# Side-chain chemistry at a nanobody–archease interface

The target was the protein archease from Actinomycetota, possibly represented here by a single domain. Its site comprised a helical face, neighboring strands and a short stretch of loop. The binder was a nanobody, numbered sequentially along its chain and not by an antibody scheme. All structures and outcomes were computed, and none was checked by experiment.

Target sequence: MIRYEAIEHTADAGIRAYGSSLAGVFENCALGMMSLMIEAEGVEQRERVRIEAGGIDLEALLVAWLSEILFRVEAEGWAFGDFQVDEISDTSVSGSGIGERLDPEKHGVKMEIKAATYHMLEVGEKDGHWSAQVIFDV

Starting nanobody: EVQLVESGGGQVETGGSLRLSCQASGSISSFYAMAWFRQRPGKEREFVATIMNYGDIPTYGSSVKGRFTISRDNAKSTVYLQMNSLKPEDTAVYYCYAYGDSGGSWGQGTQVTVSS

A model of the two together, with the target as the first chain:
């Protein structure tokens, strides 16, 4: 099963992610976001960073989850190559990003993402398969 | 666009304390994170402290951990930075930063000067 794919949207970028569980699609959407920003395969899994988020529904929760990660990358200088969701409900998520401090020469910066948006935002399950779609402001 | 206005900067002797405030033009409960950064003379802007909206989880830069405390008051739409045991190296312009659905917004900064 593919974990995610990039989507085009005018002057912005997006990800459509897939998973066999809600936790999985959140992990894969976060990994997709990182792969738009850097060469995520080159990130060594040295440290684990705790990430927790809440929202009033699944869509708000996904945006909050991605926004917390994006903040850690942009403000605190992290590069993440993997994510693990430990607990998730319709309104809360706790987990970790796994990676190291960002090194632009090592990690290959691709683009800057300003925000995860609600535009064309989707989170849902059909026939046991989860998918999510997010458009980023770049 | 949200407006952020810092206050509380000034001059203080080594070992002294200051409390910075950052008042937002709207509710701060709608942001994912609020933070303080600083720019020391001749240096790049650097991370000082964050407070995450969910769970009020603070993080601190290594040079200020144990001396500075970030907090917020949602009712006043205000984030604070309590700075204790100040050192000359803490001399900088301190910036408030808010990160929300539209990305990040910066305040204009407040000067902190720590004399020897």
């Amino acid at each position: 099963m593919i974990r995610y794919e990039a989507i085009e949207h005018t002057a912005d970028a997006g990800i459509r992610a897939y998973g066999s569980s809600l936790a999985g699609v959140f992990e894969n959407c976060a990994l997709g976001m990182m792969s738009l920003m850097i060469e995520a395969e080159g990130v060594e899994q040295r440290e684990r960073v705790r990430i927790e988020a809440g929202g009033i529904d699944l869509e708000a929760l996904l945006v909050a989850w991605l926004s917390e990660i994006l903040f850690r990358v942009e403000a605190e200088g992290w590069a993440f190559g993997d994510f693990q969701v430990d607990e998730i409900s319709d309104t809360s998520v706790s987990g970790s990003g796994i990676g190291e401090r960002l090194d632009p020469e090592k990690h290959g910066v691709k683009m800057e993402i300003k925000a995860a948006t609600y535009h064309m935002l989707e989170v849902g399950e059909k026939d046991g398969h989860w998918s999510a779609q997010v458009i980023f402001d770049v | 666009e949200v407006q952020l206005v810092e206050s509380g900067g000034g001059q203080v002797e080594t070992g002294g304390s200051l409390r910075l405030s950052c008042q937002a033009s709207g509710s701060i409960s709608s942001f994912y994170a609020m933070a303080w950064f600083r720019q020391r003379p001749g240096k790049e802007r650097e991370f000082v402290a964050t407070i995450m909206n969910y769970g009020d989880i603070p993080t601190y830069g290594s040079s200020v951990k144990g001396r500075f405390t970030i907090s917020r008051d949602n009712a006043k739409s205000t984030v604070y930075l309590q700075m204790n045991s100040l050192k000359p190296e803490d001399t900088a312009v301190y910036y408030c930063y808010a990160y929300g659905d539209s990305g990040g917004s910066w305040g204009q900064g407040t000067q902190v000067t720590v004399s020897s």

The helical face presented target A64, S67, E68, L70, F71, R72, A75 and E76, flanked by E52–G54 and K114–Y118. Each candidate was made from, and compared with, the best design so far, termed the incumbent.

## CDR3 and the K114–Y118 stretch

The first candidate combined Y to G at position 99 with S to T at position 102. Binder Y99 had packed against target S67, L70 and F71 and hydrogen-bonded to the K114 backbone, while S102 grazed A115. The pair was computed to be highly unfavorable, and no reliable binding arrangement emerged. Loss of the tyrosine was the likelier cause, although neither mutation was tested alone.

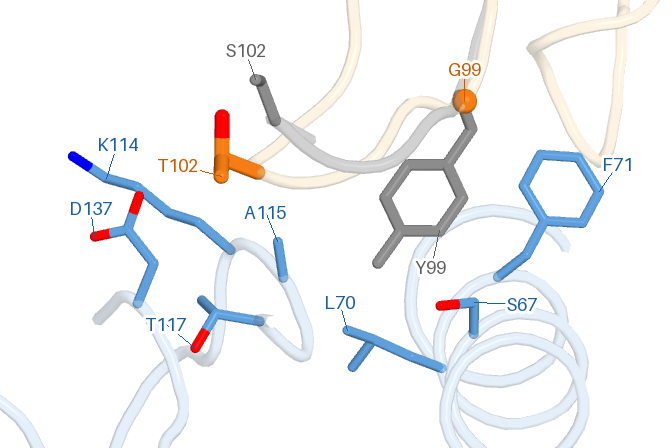
Y to G at 99 and S to T at 102, overlaid on the earlier pose near target S67, L70, F71, K114 and A115, with old side chains gray, new ones orange and target residues blue. Dashes in these pictures mark polar contacts in a single prediction; the description keeps to bonds found in a majority of the models.

Next came D to M at position 101, where the aspartate had lightly touched target V63, A115, A116 and Y118. This candidate was far inferior by the score and could not be placed with confidence. The long methionine may have been hard to accommodate, but such faint contacts offered little evidence.

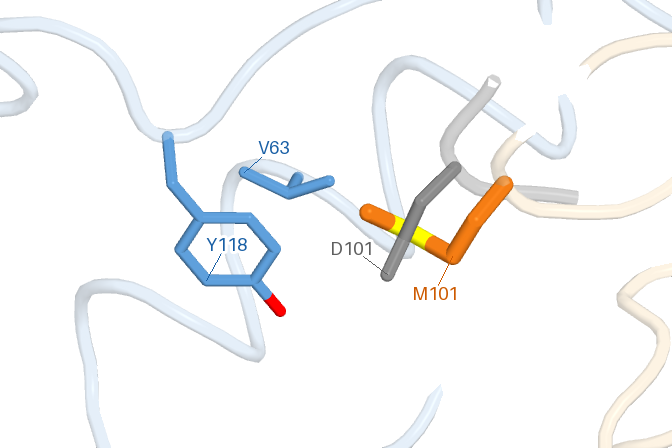
D to M at binder position 101, with target V63 and Y118.

## CDR2, CDR1 and the helical face

In CDR2, T to N at position 59 replaced a residue that only brushed target E76. The mutation was computed to be strongly unfavorable, leaving the pose uncertain. That marginal contact did not explain so large an effect.

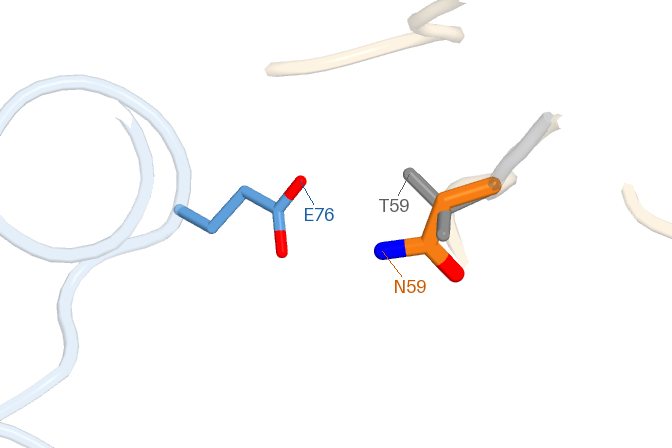
T to N at binder position 59, overlaid on the earlier pose beside target E76.

G to R at position 55 was paired with P to T at position 58, neither original residue having held a steady target contact. The candidate was superior by the score and became the incumbent, carrying both mutations forward. Binder R55 formed a salt bridge with target E52, whereas T58 made no lasting contact. Charge pairing plausibly supplied the gain, though removing the proline could also have altered the loop.

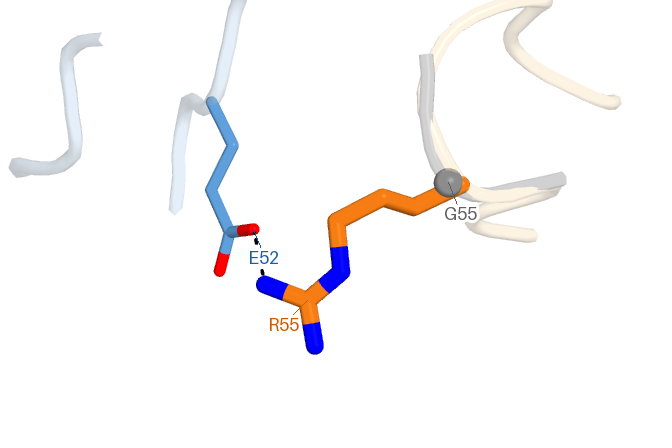
G to R at binder position 55, with target E52.

Another candidate joined Y to R at position 32, in CDR1, with G to A at position 103, in CDR3. The tyrosine had rested on target A64 and S67, and the glycine had skimmed K114 and A115. The combination was computed to be markedly unfavorable and yielded no dependable pose. Arginine may have covered those small helical residues less well than a flat ring, or the added methyl may have crowded CDR3.

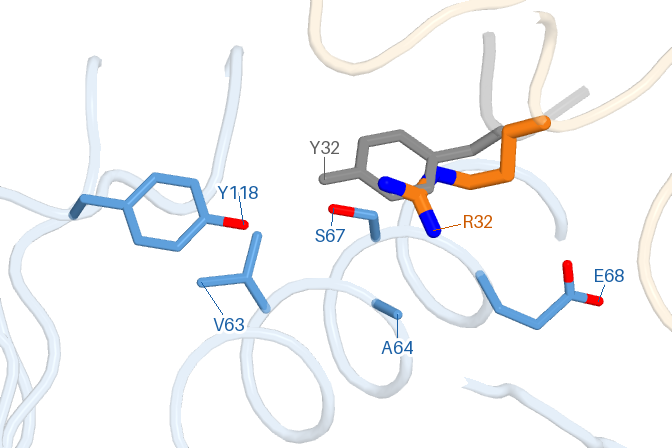
Y to R at binder position 32, with target V63, A64, S67, E68 and Y118.

A to F at position 33 was then tried with R to I at position 55. Binder A33 had lain against target F71, and R55 had paired with E52. By the score, the result was greatly inferior, with no convincing placement. A ring probably overfilled the space beside F71, and isoleucine could not form a salt bridge, but these effects were not separated.

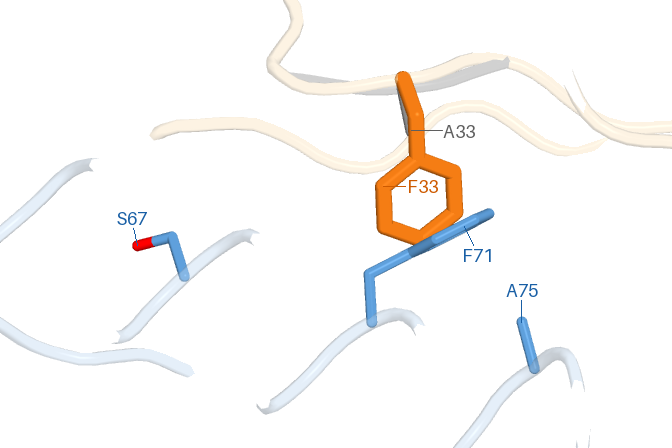
A to F at binder position 33, overlaid on the earlier pose with target S67, F71 and A75.

T to S at position 50 shortened a CDR2 residue that had packed on target F71 and hydrogen-bonded to E76. This mutation was computed to be highly favorable and entered the incumbent. Serine preserved both interactions, so the contacts alone did not account for the gain. Removing the methyl may have eased crowding while keeping the hydroxyl available to the carboxylate.

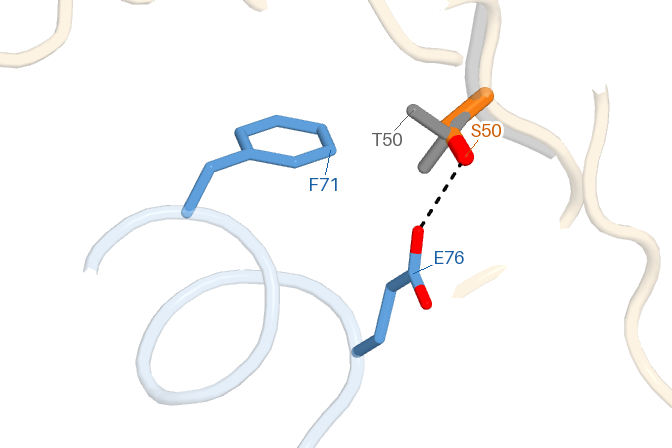
T to S at binder position 50, with target F71 and E76.

## The E52–G54 strand and the CDR3 edge

Y to P at position 54 removed a binder ring that had lain along target E52, A53 and G54. The candidate proved far inferior by the score, and its pose was unresolved. Proline offered less surface to the strand and may also have distorted CDR2.

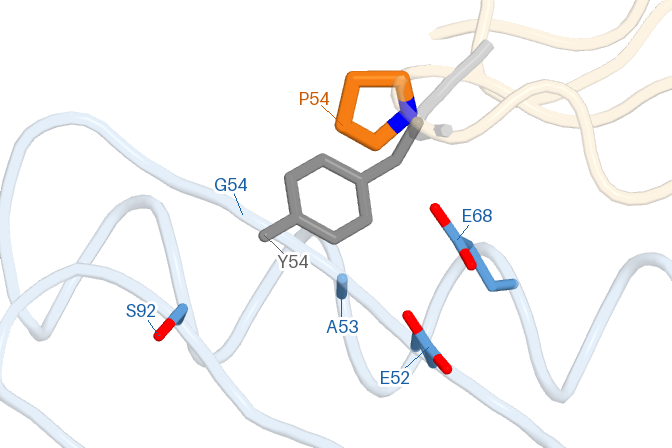
Y to P at binder position 54, overlaid on the earlier pose with target E52, A53, G54, E68 and S92.

In CDR3, D to S at position 101 altered a residue then in slight contact with target A115 and A116. The mutation was computed to be essentially neutral and was not retained. Serine kept both light contacts, while binder M52 shifted its packing from target E68 to R72. The negative charge at 101 therefore appeared dispensable.

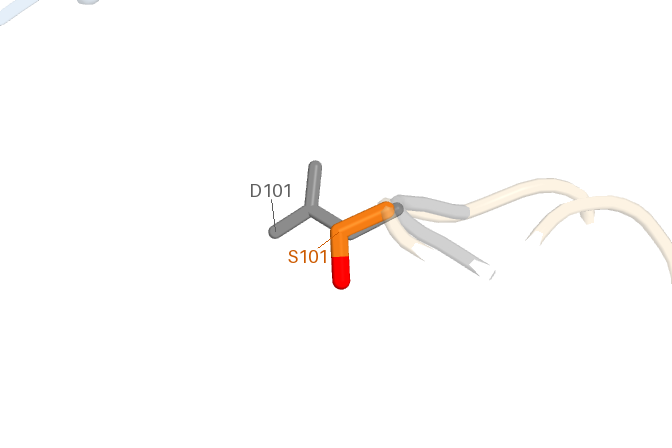
D to S at binder position 101, with no target residue near enough to be drawn.

I to W at position 57 was combined with G to R at position 103. The isoleucine had packed on target E52, and the glycine had lain at the margin of K114 and A115. The prediction was strongly unfavorable, with no trustworthy arrangement of the complex. Either bulky replacement might have obstructed the fit, and arginine would also have brought positive charge near target K114.

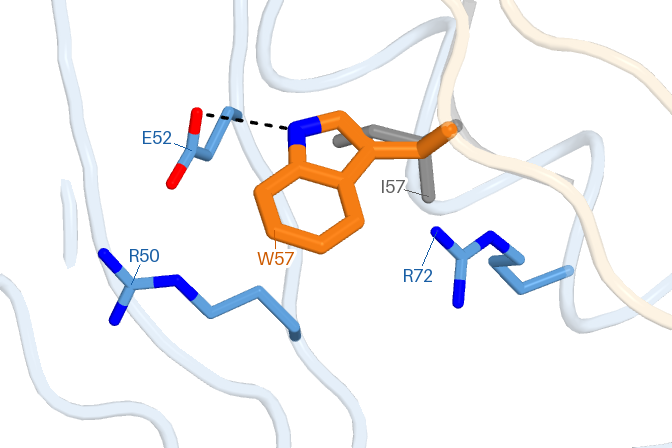
I to W at binder position 57, with target R50, E52 and R72.

I to P at position 57 changed the same E52-contacting residue on its own. Superior by the score, this candidate became the incumbent. Proline made no steady target contact, which suggested an indirect benefit, perhaps a stiffer CDR2 that held binder Y54 and R55 in place.

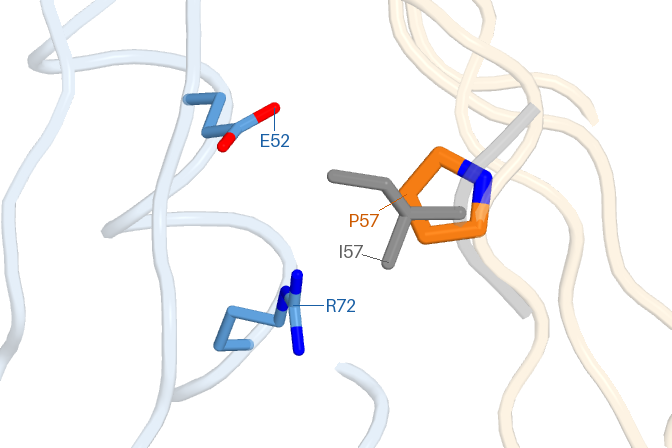
I to P at binder position 57, with target E52 and R72.

Y to E at position 54 put an acid in place of the ring covering target E52, A53 and G54. It was computed to be very unfavorable. Glutamate still reached E52 and A53 but lost target G54. Reduced coverage was a likely cause, possibly compounded by repulsion from target E52 and E68.

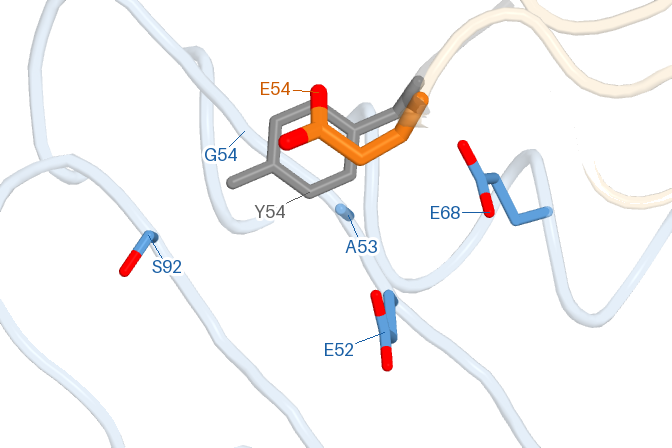
Y to E at binder position 54, with target E52, A53, G54, E68 and S92.

With Y to T at position 54, a small branched residue replaced the same strand-covering tyrosine. The score ranked it plainly inferior. Threonine packed on target E52 and gained a hydrogen bond to E68, which apparently did not make up for leaving A53 and G54 uncovered.

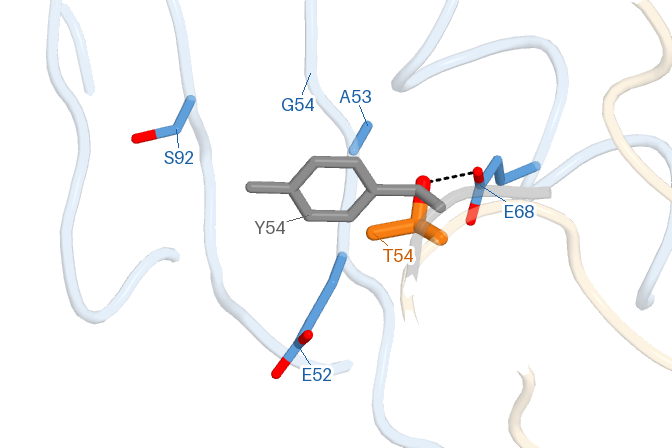
Y to T at binder position 54, with target E52, A53, G54, E68 and S92.

D to V at position 101 exchanged an aspartate that grazed target V63, A115, A116 and Y118. The candidate was about level with the incumbent by the score and was set aside. Valine only brushed A115 and A116. Compact residues thus seemed interchangeable here, unlike the longer methionine tried in an earlier incumbent.

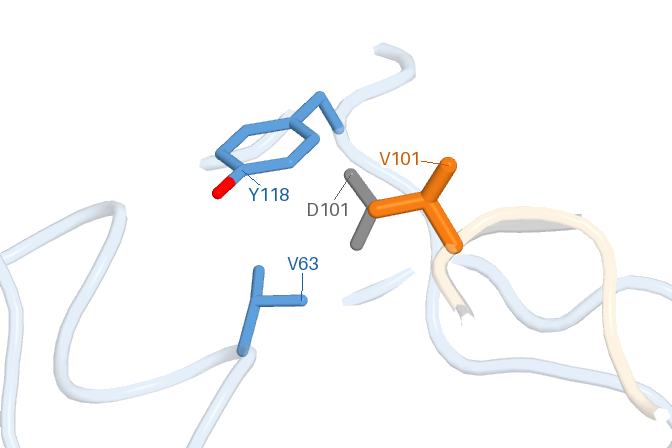
D to V at binder position 101, with target V63 and Y118.

Y to S at position 54 again replaced the ring lying on target E52, A53 and G54. This mutation was computed to be strongly unfavorable. Serine touched only E52, against which binder R55 now also packed. Like the other replacements, it probably offered too little surface to the strand.

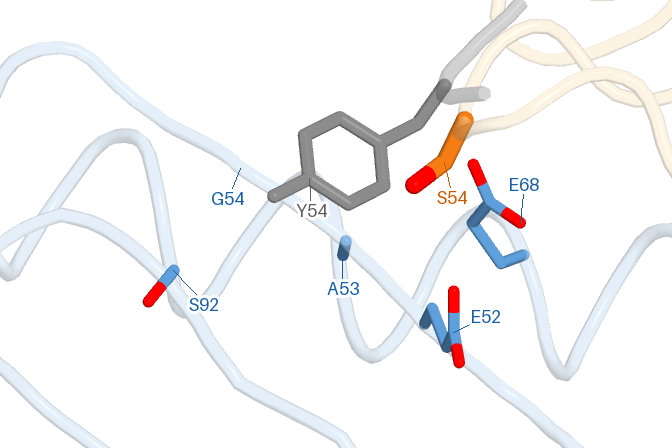
Y to S at binder position 54, with target E52, A53, G54, E68 and S92.

## The interface as a whole

The best design carried T to S at position 50, G to R at 55, I to P at 57 and P to T at 58, all in CDR2. It was far superior to the start by the score, and its interface was predicted with confidence.

Final nanobody: EVQLVESGGGQVETGGSLRLSCQASGSISSFYAMAWFRQRPGKEREFVASIMNYRDPTTYGSSVKGRFTISRDNAKSTVYLQMNSLKPEDTAVYYCYAYGDSGGSWGQGTQVTVSS

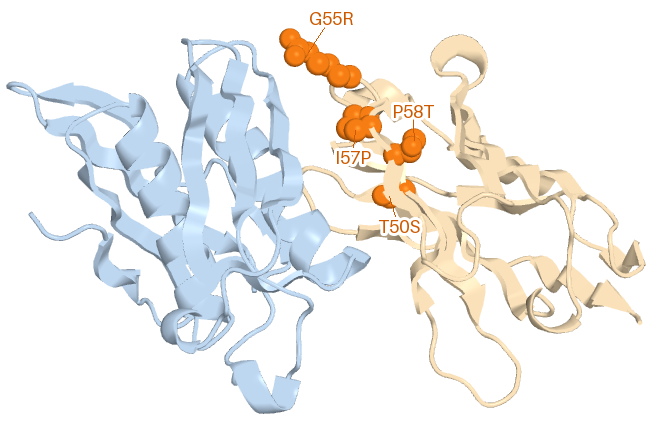
The final complex, with the target pale blue, the binder pale orange and side chains that differ from the start as orange spheres.

The predictions favored a binder that enclosed target F71 with small residues (A33, A35 and S50) and larger nonpolar surfaces (M52, Y97 and Y99), with Y99 also bonding to the K114 backbone. Binder Y32 covered target A64 and S67, while framework F37 and F47 met A75 and E76. The target's acids were best served by a small hydroxyl at binder 50, facing E76, and apparently by a positive charge at 55, facing E52. The strand called for the broad ring of Y54, with proline nearby at 57.

The predictions disfavored smaller or acidic residues at binder 54, asparagine in place of T59, and methionine at 101, where compact side chains were tolerated. On the weaker evidence of paired mutations, they also argued against removing Y32 or Y99 and against adding bulk at 33, 57 or 103.